Engineer: This site on a DUF433 domain-containing protein from unclassified Bacteroidota mixes aromatic rings with acidic and basic side chains. How does a helical minibinder cover the rings while satisfying the charges?

Target: MELRRIVSQNPNVHSGDLVFAGTRVPVRHLVAYLKGGDSLDVFLEHFPTVERRQAEAFLEETEHDMEKRLNQEGPRADSASAR

Starting binder: SEEEEAKELLAILKGLEEKAEEGHEELRKLSKKTTDPALKKQASQILIAYARLFEEIIAAKELGENVTEETVEKLRGKLEEINKKFEALAKKIQ

Predicted structure:
């Protein structure tokens, strides 16, 4: 799923909230629910404008992005490519 | 000035958002202390109301200098109404 279908941020607002695309629900609420021990189902019940597929894609993309960033930062000084 | 008035209104919106988020978090934690299905359902309805208010406040912040006193007072009233429902429910749970 394309990033712009998962999240958006209003470019016309300085420090605009990062929200689920097509909604005005900040993604921080999903993070807070999960950190607080609530399920995705409970979050979706309380934030009905957020689609399940969209919230799931956000979680999958977060893992993918961290992996991509780690690979792009390149090897540490003691990695195979440095040695 | 019109710019200074808008700046003050946006600051009030930030305060309303913070209060709404605090109420939402407090109610979410409180709702976990009861096993009564009727009380849990009432808590869920109030949490949904807070969530809708979050979206309305963000929409108002996006107005920037076009934000009006009427918009801010409407949102303040909605928060007060939701908070009263929370307080009534809290007495039943606690």
């Amino acid at each position: 799923m394309e990033l712009r279908r998962i999240v958006s941020q209003n470019p016309n607002v300085h420090s605009g909230d990062l929200v689920f695309a097509g909604t005005r629900v900040p993604v921080r609420h999903l993070v807070a629910y999960l950190k607080g021990g609530d399920s995705l189902d409970v979050f979706l019940e309380h934030f009905p404008t957020v689609e399940r597929r969209q919230a799931e894609a956000f979680l999958e993309e977060t893992e993918h992005d961290m992996e991509k960033r780690l690979n792009q930062e390149g090897p540490r000084a003691d990695s195979a490519s440095a040695r | 000035s019109e710019e200074e008035e808008a700046k003050e209104l946006l600051a009030i919106l930030k305060g309303l958002e913070e209060k709404a988020e605090e109420g939402h978090e407090e109610l979410r934690k409180l709702s976990k202390k009861t096993t009564d299905p009727a009380l849990k359902k009432q808590a869920s309805q109030i949490l949904i109301a807070y969530a809708r208010l979050f979206e309305e406040i963000i929409a108002a912040k996006e107005l920037g200098e076009n934000v009006t006193e009427e918009t801010v007072e409407k949102l303040r009233g909605k928060l007060e109404e939701i908070n009263k429902k929370f307080e009534a429910l809290a007495k039943k749970i606690q």

Analyst: Every structure and binding outcome here is computed, not measured. The binder presents its first two helices, and each mutant is compared with the template, the best design so far.

Engineer: Does A51L+F54L bind more tightly or more loosely?

Analyst: Far more loosely, by prediction. On the template's second helix, A51 and F54 both touch target F47, and F54 also meets target H29. The mutant has no reliable pose, so crowding at 51 or losing the ring at 54 are only possibilities.

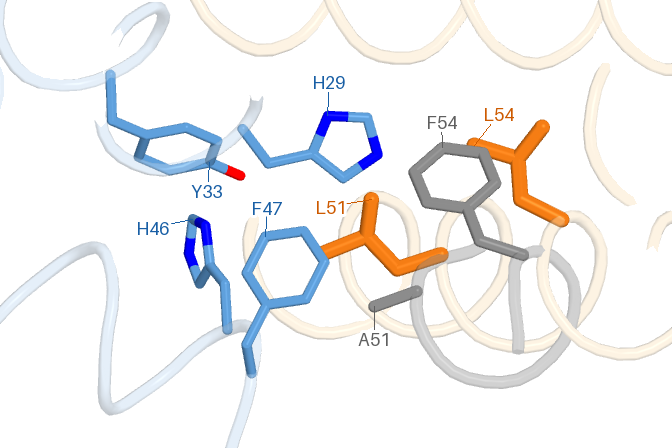
A51L+F54L near target H29, Y33, H46 and F47, with old side chains gray, new ones orange and target residues blue. Dashes in these pictures mark polar contacts in a single prediction; the description keeps to bonds found in a majority of the models.

Engineer: How does S44N+L47Y fare?

Analyst: Much worse in the model, with no dependable placement. Binder S44 hydrogen-bonds to target E45 and H46, and binder L47 rests against that histidine. Tyrosine may be too bulky there.

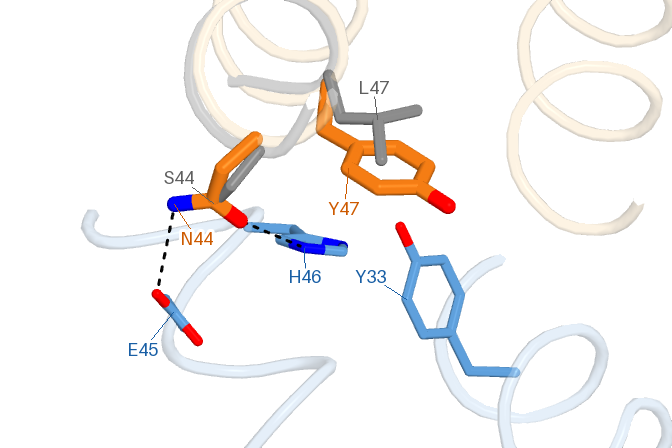
S44N+L47Y beside target Y33, E45 and H46.

Engineer: Does A51V+I58Q gain or lose affinity?

Analyst: It loses predicted affinity. Binder V51 still touches target F47. Binder I58 lies against target D17, R24 and P26, whereas glutamine leaves D17 and P26 to hydrogen-bond with the target backbone at N12 and H14. Binder E17 also loses its salt bridge to target R28. The new polar bonds apparently don't compensate.

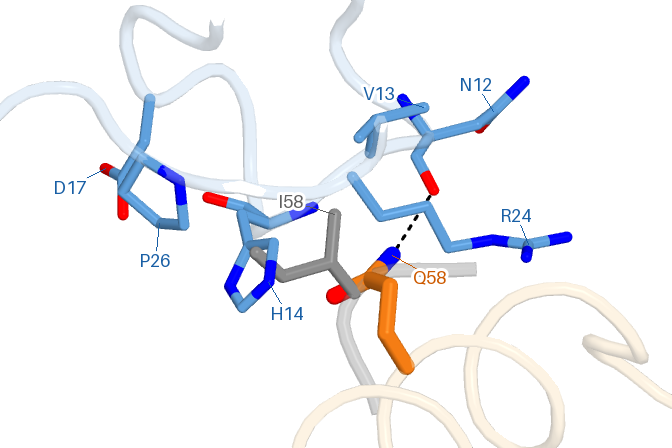
I58Q among target N12, V13, H14, D17, R24 and P26.

Engineer: Is A51F+E55K worth it?

Analyst: Probably not; modelled binding falls steeply, leaving no trustworthy pose. Binder E55 touches target R24 and V25 and hydrogen-bonds to T49 and the R24 backbone. This mutant reverses that charge and puts a large ring beside target F47; either could hurt.

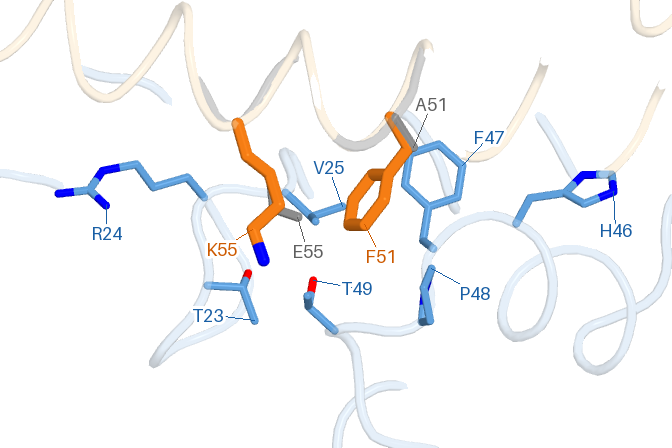
A51F+E55K laid onto the template's pose, near target R24, V25, F47 and T49.

Engineer: Is L47S+F54A tighter or looser?

Analyst: Much looser, as computed, and its position is uncertain. Both mutations shrink hydrophobic side chains, plausibly uncovering target H46, H29 and F47.

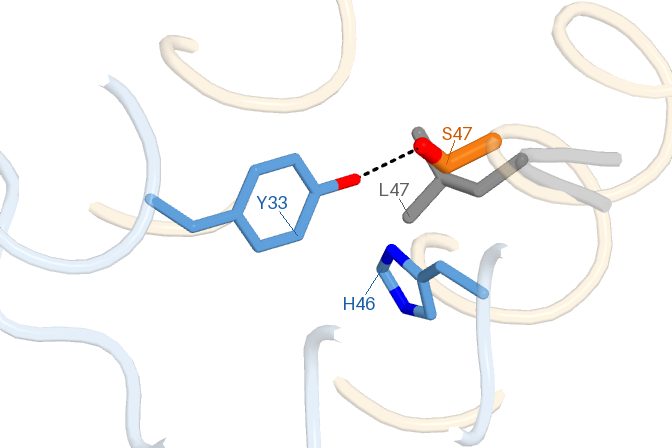
L47S beside target Y33 and H46.

Engineer: How does I48V+E55P compare?

Analyst: About equally, in the prediction. At binder 48, valine keeps target H46 but gives up the isoleucine's contact with target P48. Proline at 55 touches only target R24. The glutamate's hydrogen bonds therefore seem dispensable, even with a residue that usually strains helices.

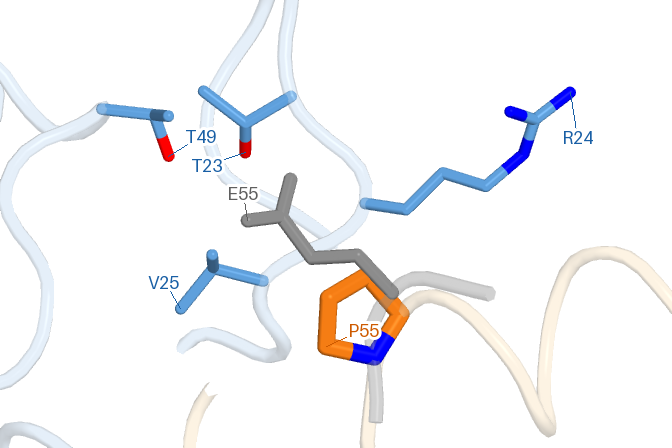
E55P near target T23, R24, V25 and T49.

Engineer: What happens to affinity with A51I+E62S?

Analyst: It is expected to drop sharply, and no convincing pose emerges. Binder E62 hydrogen-bonds to target N10, touches V13 and forms a salt bridge with R24. Serine is short and uncharged, while isoleucine may crowd target F47.

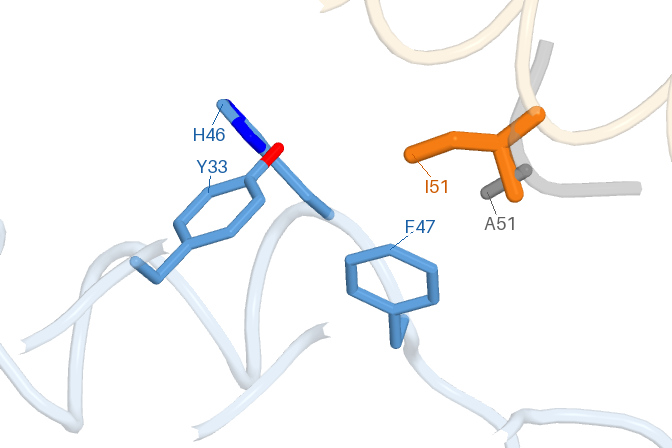
A51I beside target Y33, H46 and F47.

Engineer: Would A59R+E62D pay off?

Analyst: Probably not; binding is predicted to fall. Binder A59 sits against target R24, but arginine only grazes it, perhaps because like charges repel. Binder D62 keeps the links to target N10 and R24 while losing V13.

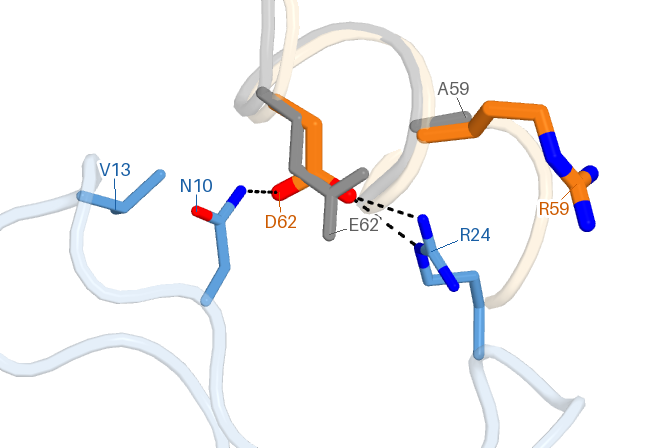
A59R+E62D near target N10, V13 and R24.

Engineer: Does L47Q+I48F tighten or loosen binding?

Analyst: It loosens modelled binding greatly, with no credible pose. Binder L47 and I48 both lie against target H46. Making one polar and the other bulky may spoil that fit.

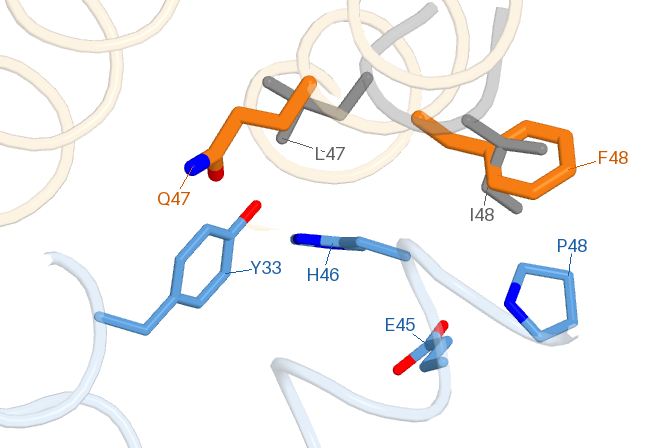
L47Q+I48F near target Y33, E45, H46 and P48.

Engineer: And how does R28H+I48H do?

Analyst: Far worse by prediction, and it cannot be placed reliably. Binder R28, on the first helix, lies against target Y33 and pairs with target D38. Histidine is shorter and mostly neutral, so it would struggle to do both, though the change beside target H46 may also contribute.

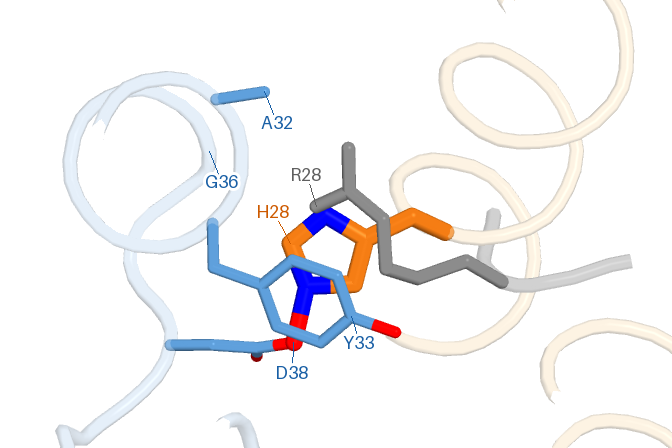
R28H near target A32, Y33, G36 and D38.

Engineer: Does H24L+E55V gain affinity or lose it?

Analyst: It loses a great deal of computed affinity, and the pose is unresolved. Binder H24 touches target Y33 and F47 and hydrogen-bonds to the tyrosine, which leucine cannot do. Since 55 tolerates proline, I suspect H24L more, without proof.

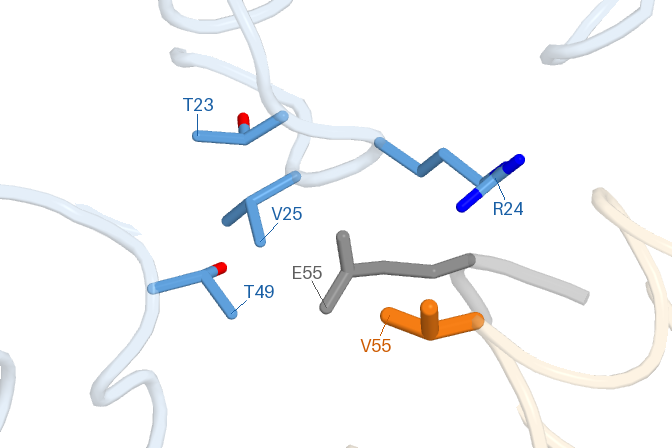
E55V near target T23, R24, V25 and T49.

Engineer: Is K32F+A59G worth making?

Analyst: Probably not; weaker binding is expected. Binder K32 pairs with target D38 and hydrogen-bonds to the G36 backbone, whereas phenylalanine merely rests on target G36 and G37. Glycine at 59 nearly loses touch with target R24. Both losses could matter.

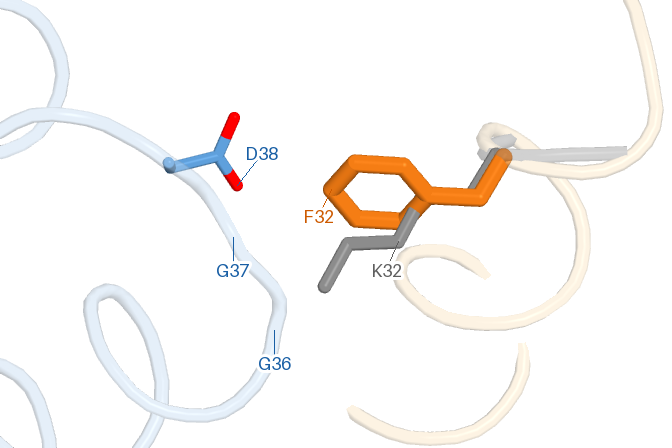
K32F near target G36, G37 and D38, with the old binder laid onto the new pose.

Engineer: Does I48K+E55R hold on more tightly or more loosely?

Analyst: More tightly, in the model, so it becomes the template. Binder K48 gives up target P48 but keeps H46 and adds a salt bridge to E45. Binder R55 touches target R24 without the glutamate's hydrogen bonds. The new charge pair is a plausible source of the gain, though neither mutation is isolated.

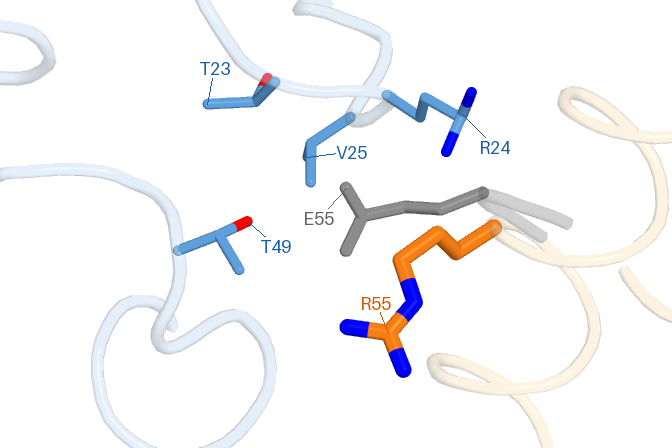
E55R near target T23, R24, V25 and T49.

Engineer: How does S44N+I58V fare against that?

Analyst: Better, as predicted, and both mutations carry forward. Binder S44 now bonds only to target H46, whereas the longer asparagine reaches E45 too. Valine at 58 keeps the isoleucine's contacts with target R24 and P26. This also makes L47Y the likelier culprit in S44N+L47Y, although the template differs.

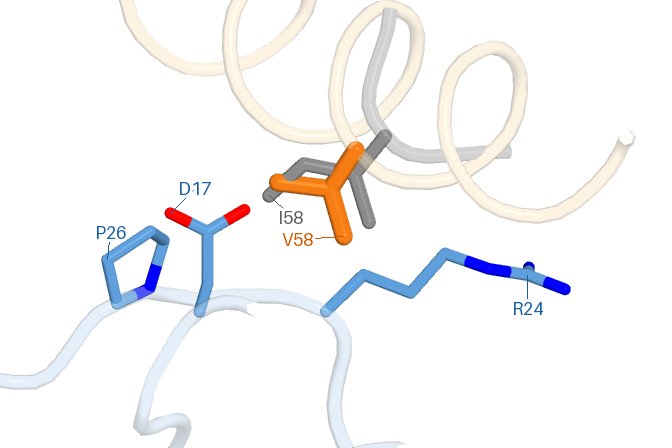
I58V near target D17, R24 and P26.

Engineer: Which way does affinity move with E17K+R55I?

Analyst: Steeply down, by prediction. Binder E17 pairs with target R28 despite lying near the acidic target D17. Lysine loses that bridge and only brushes target H14, S15 and D17. Isoleucine at 55 retains target R24 and V25, but binder F54 loses target F47, and binder K61 loses its bridge to target D17. The charge reversal may unsettle the wider interface.

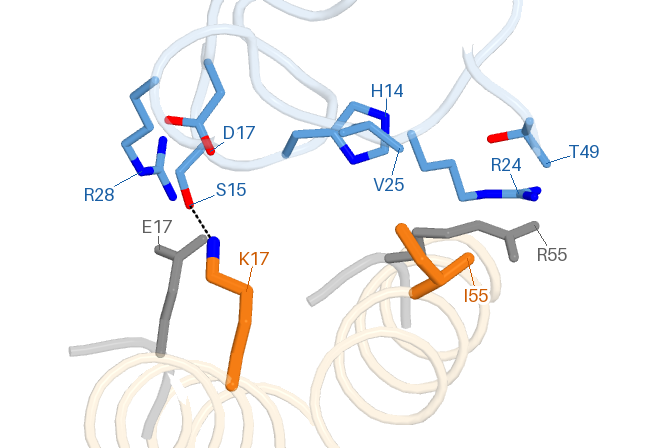
E17K+R55I near target H14, S15, D17, R24, V25 and R28.

Engineer: Is F54N+E62L worthwhile?

Analyst: Probably not; computed binding is far weaker, with no settled pose. The mutant removes the ring against target H29 and F47 along with the acid paired with target R24, so their effects can't be separated.

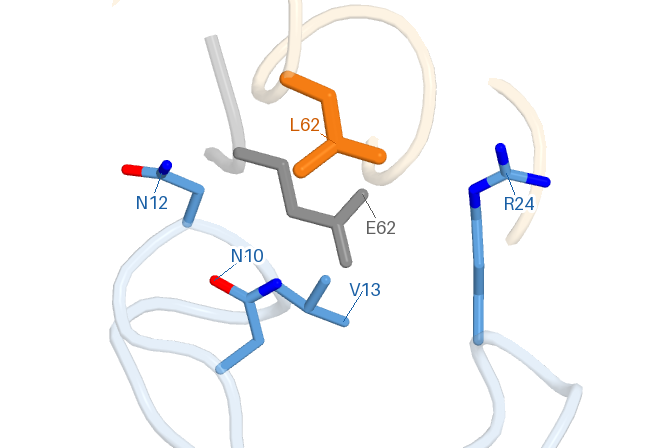
E62L near target N10, N12, V13 and R24.

Engineer: Is R55E+E62D a tighter or looser binder?

Analyst: Tighter, according to the prediction, making it the new template. Binder 55 returns to glutamate and still touches target R24 and V25. Binder D62 trades the salt bridge with target R24 for packing and a hydrogen bond at target N10. Removing a positive charge beside R24 may help, but the contacts don't settle the cause.

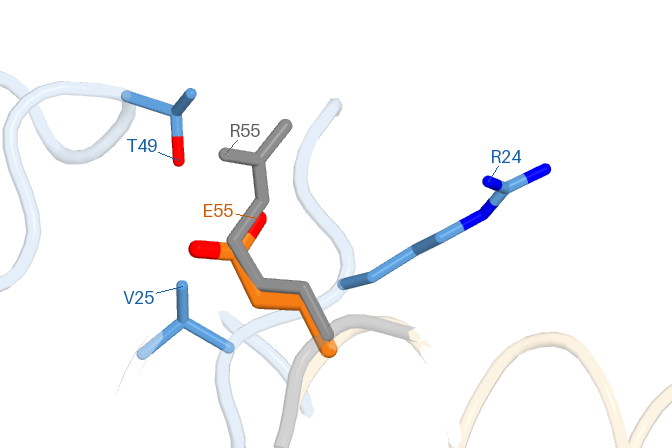
R55E near target R24, V25 and T49.

Engineer: How does R28W+A51L perform?

Analyst: Much worse in the model, without a dependable pose. Tryptophan cannot replace binder R28's salt bridge to target D38, and leucine again adds bulk beside target F47.

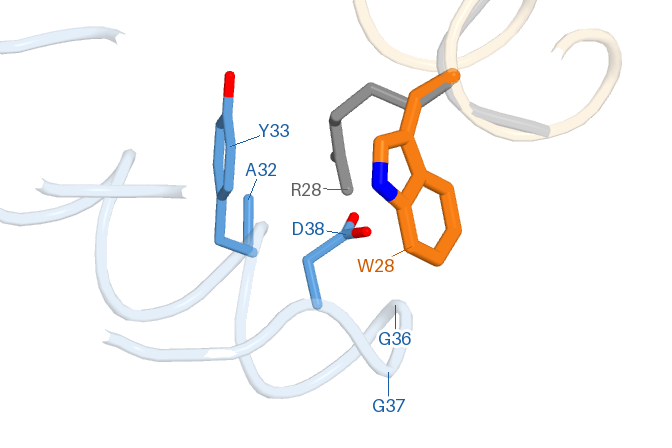
R28W laid onto the template's pose, near target A32, Y33, G36, G37 and D38.

Engineer: Does K48I+D62E gain or lose affinity?

Analyst: It loses heavily, by prediction. Binder I48 keeps target H46 but not E45, while binder E62 keeps its bond to target N10 and regains the bridge to R24. Elsewhere, binder N44, E17 and F54 lose target E45, R28 and F47, respectively. That fits lysine being valuable at 48, though both positions change together.

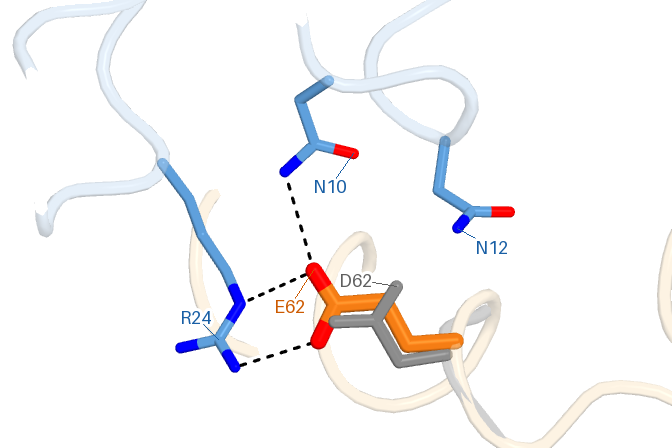
D62E near target N10, N12 and R24, with the old binder laid onto the new pose.

Engineer: Which design is best overall?

Analyst: The one carrying S44N+I48K+I58V+E62D, with 55 back at glutamate. It has a confidently modelled interface and is predicted to bind far better than the starting design.

Final binder: SEEEEAKELLAILKGLEEKAEEGHEELRKLSKKTTDPALKKQANQILKAYARLFEEIVAAKDLGENVTEETVEKLRGKLEEINKKFEALAKKIQ

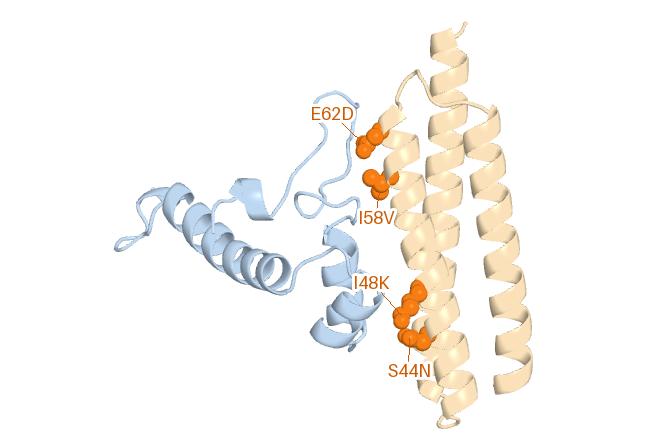
The final complex, with the target pale blue, the binder pale orange and side chains differing from the start as orange spheres.

Engineer: So what does this target want?

Analyst: The predictions favor a close-fitting core over target H29, Y33, H46 and F47, supplied by binder H24, L47, a small A51 and an aromatic F54. Around it they favor complementary charges: binder E17 and E21 for target R28, binder R28 and K32 for target D38, binder K48 for target E45, and binder K61 for target D17. They also favor asparagine at binder 44 for target E45 and H46, compact hydrophobic residues at 58 and 59 against target R24, and aspartate at 62 for target N10. Binder 55 seems more forgiving.

Mutations come in pairs, so individual roles remain inferences. Still, the predictions argue against enlarging binder 51, replacing H24, L47 or F54, putting a ring at 48, or removing the charges at 17, 28, 32 and 62.